# Designing a minibinder for a Rhodococcus LuxR family regulator

The target is a LuxR family ATP-dependent transcriptional regulator from Rhodococcus.

Target sequence: MAALLDGPPIDNGPTVDAWLLAALAHDRLRRDGEAQAAVAHALAVAAPEGIARPFLLAGDRARALLERYGRIDDAHGGFVSMLIGRLGGVSGEAAGPCLLEPLTSRERAVLLLLPTMMSNAEIADELFVSVNTVKVHLKSLYRKLGAANRRKAVVRARELGLLSASASSPAAP

Starting binder: NSSSKEINKALLKKAVDILKKFIKARENGEASKEVTKRTVREVEDIFNKNAATVDSGDEEEVEIFRLIRRILRQLKRFAQ

Predicted structure:
Amino acid sequence: MAALLDGPPIDNGPTVDAWLLAALAHDRLRRDGEAQAAVAHALAVAAPEGIARPFLLAGDRARALLERYGRIDDAHGGFVSMLIGRLGGVSGEAAGPCLLEPLTSRERAVLLLLPTMMSNAEIADELFVSVNTVKVHLKSLYRKLGAANRRKAVVRARELGLLSASASSPAAP
Amino acid sequence: NSSSKEINKALLKKAVDILKKFIKARENGEASKEVTKRTVREVEDIFNKNAATVDSGDEEEVEIFRLIRRILRQLKRFAQ
Repeated sequence: MAALLDGPPIDNGPTVDAWLLAALAHDRLRRDGEAQAAVAHALAVAAPEGIARPFLLAGDRARALLERYGRIDDAHGGFVSMLIGRLGGVSGEAAGPCLLEPLTSRERAVLLLLPTMMSNAEIADELFVSVNTVKVHLKSLYRKLGAANRRKAVVRARELGLLSASASSPAAP
Repeated sequence: NSSSKEINKALLKKAVDILKKFIKARENGEASKEVTKRTVREVEDIFNKNAATVDSGDEEEVEIFRLIRRILRQLKRFAQ
């Protein structure tokens, strides 16, 4: 009891990330029952608090898990449907009010990190891709936003509602 | 390369088993900061000792390993 109430700030994001990892890994290892159970755990933690970021950052892999396992118990159907929609499963999110070409899941993952003052190398490290991969996504993202640089991309994304007003994600130290 | 593929499957299984045990402990209020630090070190050692094989994995393996490293970074922050 006291550890849960008096410890560091309670943040279920890492717990959701960890169950999502377990689901991805078990699915890759063909351990379907364990993958299903892990998805159920991830949703049980995430759905009550609306924790979407771990799924959005995992991209297409998270969408596949949700489609394969997230509807079996029907327990969090609205949350699952919302996540699949934001991951671009049905039609891609229609461009925000002004986008002609929607953002891919990877581009959205990069966009979520742009306000955090991370360098391209730090974004690459956070997303565990090469710096060149980040640059490719940034080029596409800037083109789609009509932005010449990172600062303008963040401004534009906020104007379009693609970044929330409370986009204070965990900051790197 | 089938040898690299088998190594990555073994690494994935080991890392996931360690983290899954830790996640359950954390959800039950049984994961101290010291347990968290040890868990991070154990999983990091797996990836540091096998960095080249991990980096050369297929697209799915690379994405899964990326998620593991993201989890480790978040746990390090929590355990500080």

All structures and binding effects here are predictions drawn from modelled interfaces, not measurements.

## The binder's loop and the target's Arg28

Step 1. The binder's loop residue Asp58 forms a salt bridge with target Arg28. Suppose D58S is introduced. What happens to binding?

Result: It probably weakens, so the starting design remains the baseline, the best design so far. No reliable pose emerges, but serine lacks the charge for that bridge, a likely cause.

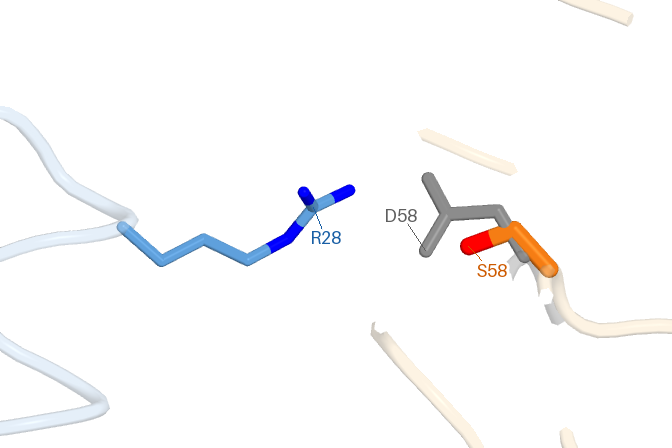
D58S overlaid on the earlier pose near target Arg28, with the old side chain gray, the new one orange and target residues blue. Dashes in these pictures mark polar contacts in a single prediction; a bond that most other predictions lack is treated as absent in the text.

Step 2. Binder Lys9, in helix 1, grazes target Leu29, while Asp58 pairs with target Arg28. Do K9Q and D58E together make binding less effective?

Result: Yes, predicted binding is weaker, and the pose is uncertain. Glutamate keeps the charge, so aspartate's shorter reach may matter, though K9Q could also be responsible.

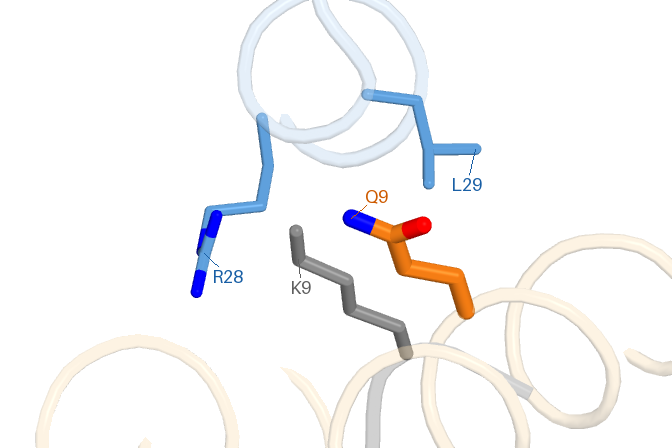
K9Q near target Arg28 and Leu29.

## The helical faces and their surroundings

Step 3. In binder helix 1, Lys24 and Glu27 lie against target Trp19; Glu27 also hydrogen-bonds to it and touches target Thr15. Does K24V with E27M lose or gain affinity?

Result: Neither, by prediction, and the baseline stays. Neither new residue holds a steady contact, and binder Arg73 loses its hydrogen bond to the backbone of target Asp125. These interactions appear dispensable here.

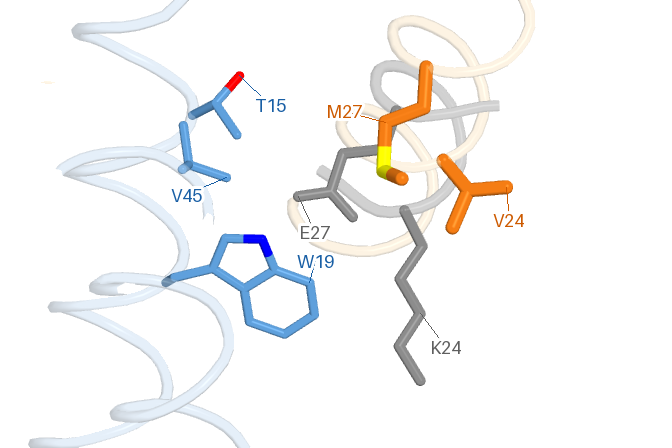
K24V and E27M near target Thr15, Trp19 and Val45.

Step 4. Binder Arg66, in helix 3, touches target Leu127 and sits near the like-charged target Arg106. Lys37, in binder helix 2, has no steady target contact. What happens if K37L and R66N are introduced?

Result: Binding likely improves, and both substitutions enter the baseline. Asn66 rests against target Phe128. Among other changes, binder Arg70 gains a hydrogen bond to the backbone of target Leu57, while binder Lys20 loses one to target His26. Relief of charge repulsion is plausible, but neither substitution is tested alone.

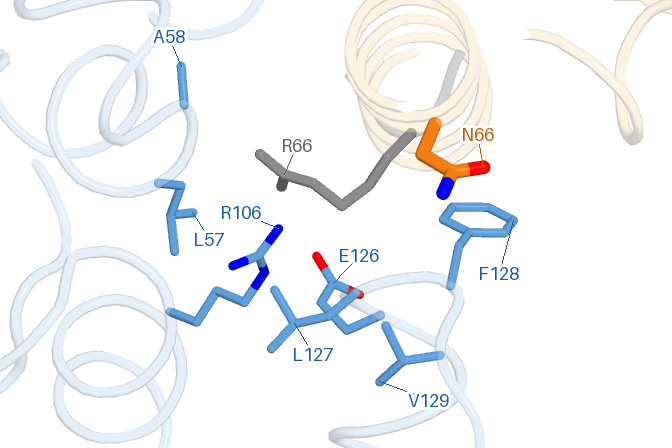
R66N near target Arg106, Leu127 and Phe128.

Step 5. In binder helix 1, Leu12 contacts target Ala25 and Arg28, and Ile23 contacts target Ala18 and Trp19. Do L12V and I23V render the binder less effective?

Result: Yes, far less effective in the prediction, with no dependable pose. Valine is smaller than either residue and may leave gaps over the target's alanines, though the two effects cannot be separated.

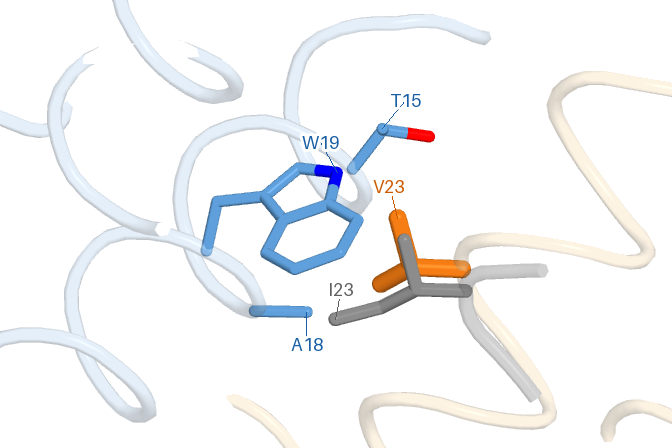
I23V near target Thr15, Ala18 and Trp19.

Step 6. Binder Asp58 bridges to target Arg28, while its neighbor Glu59, in helix 3, makes no lasting contact. Does D58Y with E59I lose or gain affinity?

Result: It loses a great deal of predicted affinity and cannot be placed with confidence. Every variant replacing Asp58 has fared worse, suggesting that this short acid suits both the loop and the arginine. E59I may add to the damage.

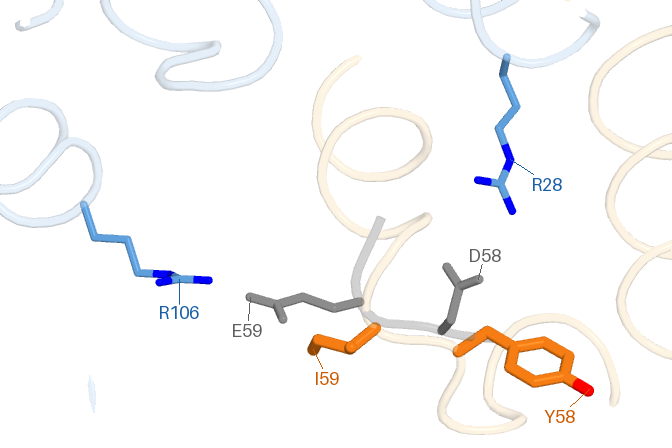
D58Y and E59I overlaid on the earlier pose, with target Arg28 and Arg106.

Step 7. In binder helix 1, Lys9 now rests on target Leu29, and Lys20 only brushes target His26. Suppose K9E and K20E reverse both charges. How does binding respond?

Result: It likely improves, and both are carried forward. In a shifted pose, Glu9 keeps its contact and adds a salt bridge to target Arg30, while Glu20 meets target Trp19 and hydrogen-bonds to His26. Binder Val16, Lys24 and Leu67 gain packing, although Arg26 and Arg70 lose hydrogen bonds. Acids probably complement this arginine-rich stretch of the target better than lysines do; the credit belongs to the pair.

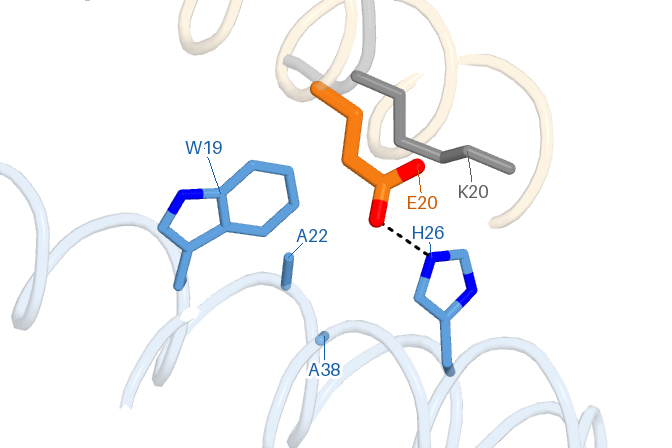
K20E near target Trp19, Ala22 and His26.

Step 8. Binder Asp17, in helix 1, forms a salt bridge with target Arg31, while Arg69, in binder helix 3, has no steady partner. Do D17A and R69K make binding less effective?

Result: No, it is predicted to be about equally effective, and neither is kept. Ala17 loses the bridge, and Lys69 touches target Phe128. The bridge may be worth little, or the changes may offset each other.

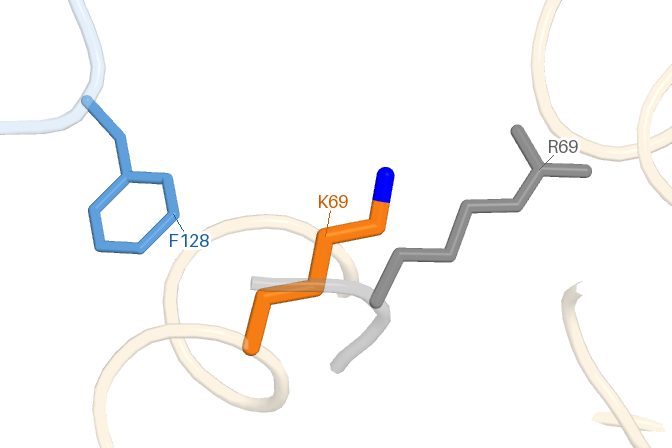
R69K beside target Phe128.

Step 9. Binder Leu12 nestles among target Ala25, Arg28 and Leu29. Does L12F lose or gain affinity relative to the baseline?

Result: It loses predicted affinity and is set aside. Of those contacts, Phe12 retains only Arg28, and binder Lys24 comes away from target Trp19. The rigid ring probably fits this patch less well than leucine does.

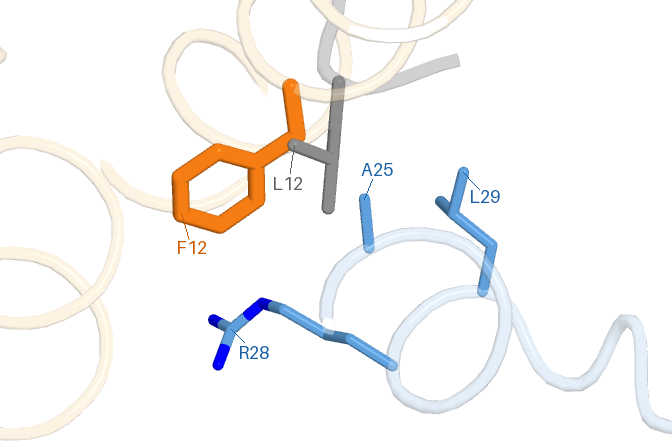
L12F near target Ala25, Arg28 and Leu29.

Step 10. Binder Lys24 leans on target Trp19, and binder Arg69 still lacks a steady partner. What would K24R with R69K do to binding?

Result: Probably very little, so the baseline holds. Arg24 keeps the tryptophan contact, and this time Lys69 finds no stable one. Both substitutions preserve a long, positive side chain, which may explain the tolerance.

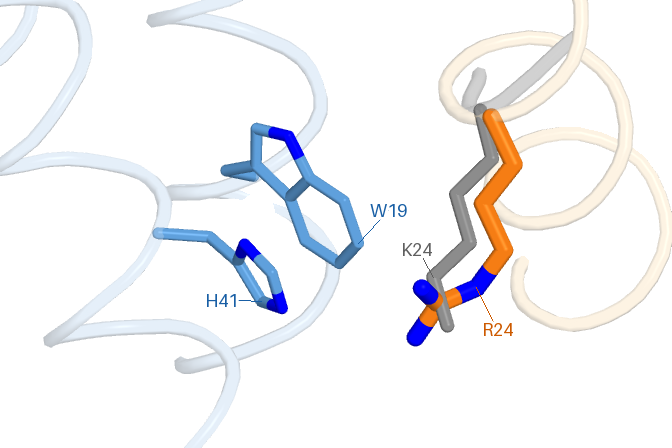
K24R near target Trp19 and His41.

Step 11. Binder Glu9 touches target Leu29 and pairs with Arg30; Glu63, in binder helix 3, pairs with target Arg61. Do E9D and E63K render the binder less effective?

Result: No, modelled binding is about the same, and neither is adopted. Asp9 keeps only target Leu29, while Lys63 touches target Phe128 near the like-charged Arg106. Both salt bridges disappear, as does the one from binder Glu60 to target Arg28. The contacts do not explain why this costs so little.

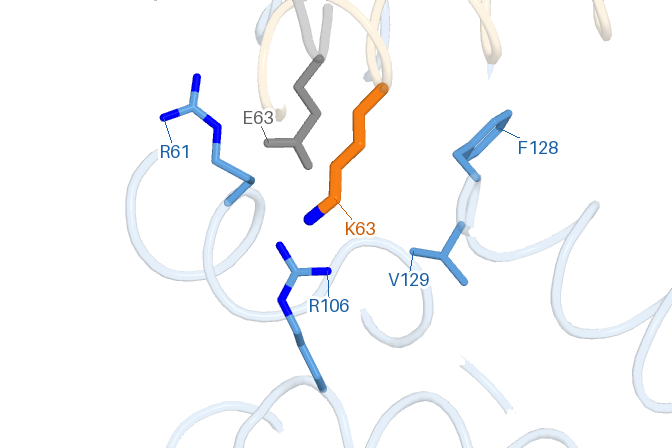
E63K near target Arg61, Arg106 and Phe128.

## The binder's loop and helix 2

Step 12. Binder Ser56 lies in the loop before helix 3, with no steady hold on the target. Does S56P lose or gain affinity?

Result: It gains substantially in predicted affinity and becomes the baseline. Pro56 has no steady target contact either, but the pose shifts. Binder Glu9 now bridges to target Arg28, and binder Leu19 meets target Leu21 and Ala22. Binder Glu61 loses its bridge to that arginine, and binder Leu67 and Ile68 leave target Leu21. Proline restricts backbone motion, so it may favor a loop shape that presents the helices better.

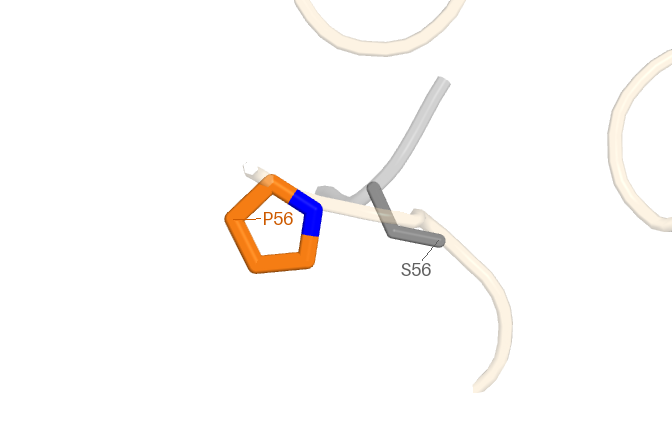
S56P with the old binder overlaid on the new pose and no target residue close enough to draw.

Step 13. Binder Glu34, in helix 2, makes no consistent target contact. Suppose E34A is introduced. What happens to binding?

Result: Probably little change, and the baseline stands. Ala34 is likewise unengaged, which may explain the indifference, although binder Phe78 loses contact with target Pro14.

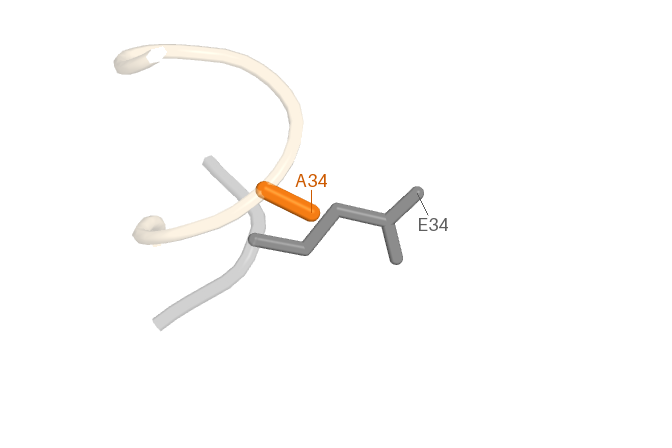
E34A with the old binder overlaid on the new pose and no target residue within drawing range.

## The target helix from Thr15 to Leu29

Step 14. Binder Glu27 touches target Thr15 and Trp19, hydrogen-bonding to the latter; Lys33, in binder helix 2, has no regular partner. Do E27M and K33H make binding less effective?

Result: No, it is expected to stay similar, and neither is kept. Met27 touches both target residues without the hydrogen bond, His33 stays unengaged, and binder Phe78 again leaves target Pro14. Packing alone seems sufficient at position 27.

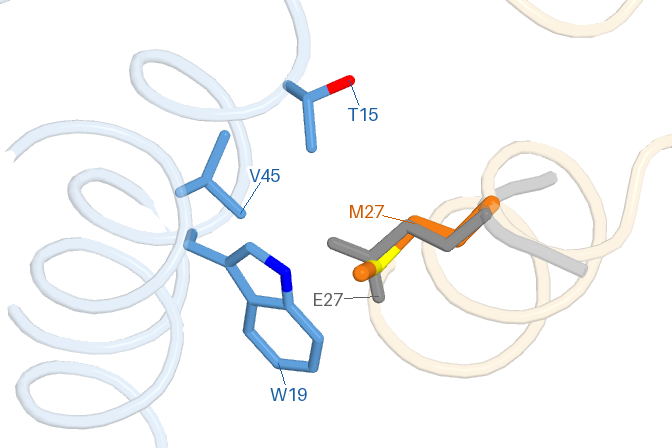
E27M near target Thr15, Trp19 and Val45.

Step 15. Binder Arg70, in helix 3, lies against target Leu21 and Phe128, and binder Glu27 still meets target Thr15 and Trp19. Does E27M with R70G lose or gain affinity?

Result: Neither, as computed, leaving the baseline unchanged. Met27 keeps its packing, while Gly70 scarcely reaches the arginine's former partners. Binder Leu19 leaves target Leu21, but binder Gln74 moves onto it from target Ala18, perhaps compensating.

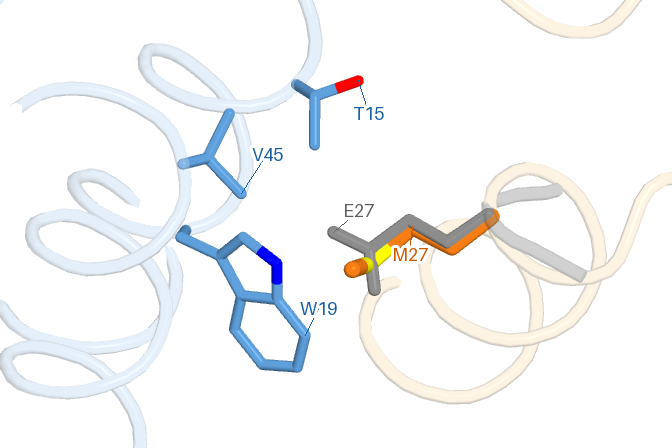
E27M alongside target Thr15, Trp19 and Val45.

Step 16. Binder Leu12 covers target Ala25 and Leu29, and Leu67, in binder helix 3, contacts target Leu24 and Arg28. What would L12I with L67V do to binding?

Result: It would probably weaken sharply, so both are discarded. Ile12 keeps the same partners, but the pose shifts and Val67 meets target Ala58 and Arg61 instead. Some helix 3 contacts form, while binder Glu9 loses its bridge to target Arg28 and binder Leu19 leaves target Ala22. Both new side chains branch close to the backbone, which may suit these helices and their packing less well; neither can be blamed alone.

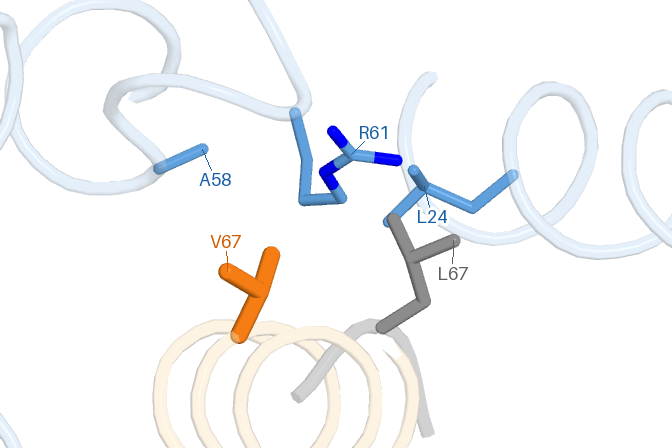
L67V near target Leu24, Ala58 and Arg61, with the old binder overlaid on the new pose.

## The interface as a whole

The best design comes from step 12. It carries K9E, K20E, K37L, S56P and R66N, has a confidently modelled interface, and is predicted to bind far better than the start.

Final binder: NSSSKEINEALLKKAVDILEKFIKARENGEASKEVTLRTVREVEDIFNKNAATVDPGDEEEVEIFNLIRRILRQLKRFAQ

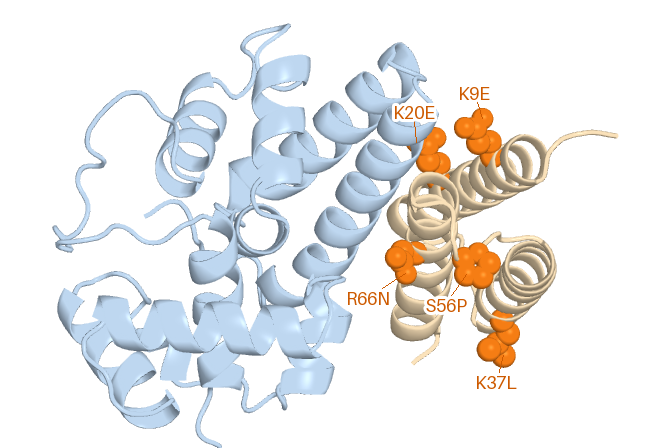
The final complex, with the target pale blue, the binder pale orange and side chains that differ from the start as orange spheres.

The predictions favor a hydrophobic face laid along the target helix from Ala18 to Leu29, supplied by binder Leu12, Val16, Leu19, Ile23, Ile64, Leu67 and Ile71. Leucine looks best at position 12: phenylalanine fares worse there, and the paired substitutions that shorten or rebranch residues 12, 23 and 67 fare far worse.

Around that face, they favor acids at binder positions 9 and 20, facing target Arg28 and His26, and neutral asparagine at 66, though all three come from paired substitutions. Binder Glu60 and Glu63 also pair with target Arg28, and binder Arg73 with target Asp125 and Glu126, but not every salt bridge appears necessary. Binder positions 24, 27, 34 and 69 tolerate the changes tried.

In the binder's loop, the predictions favor proline at 56, despite its lack of a steady target contact, and argue against replacing Asp58.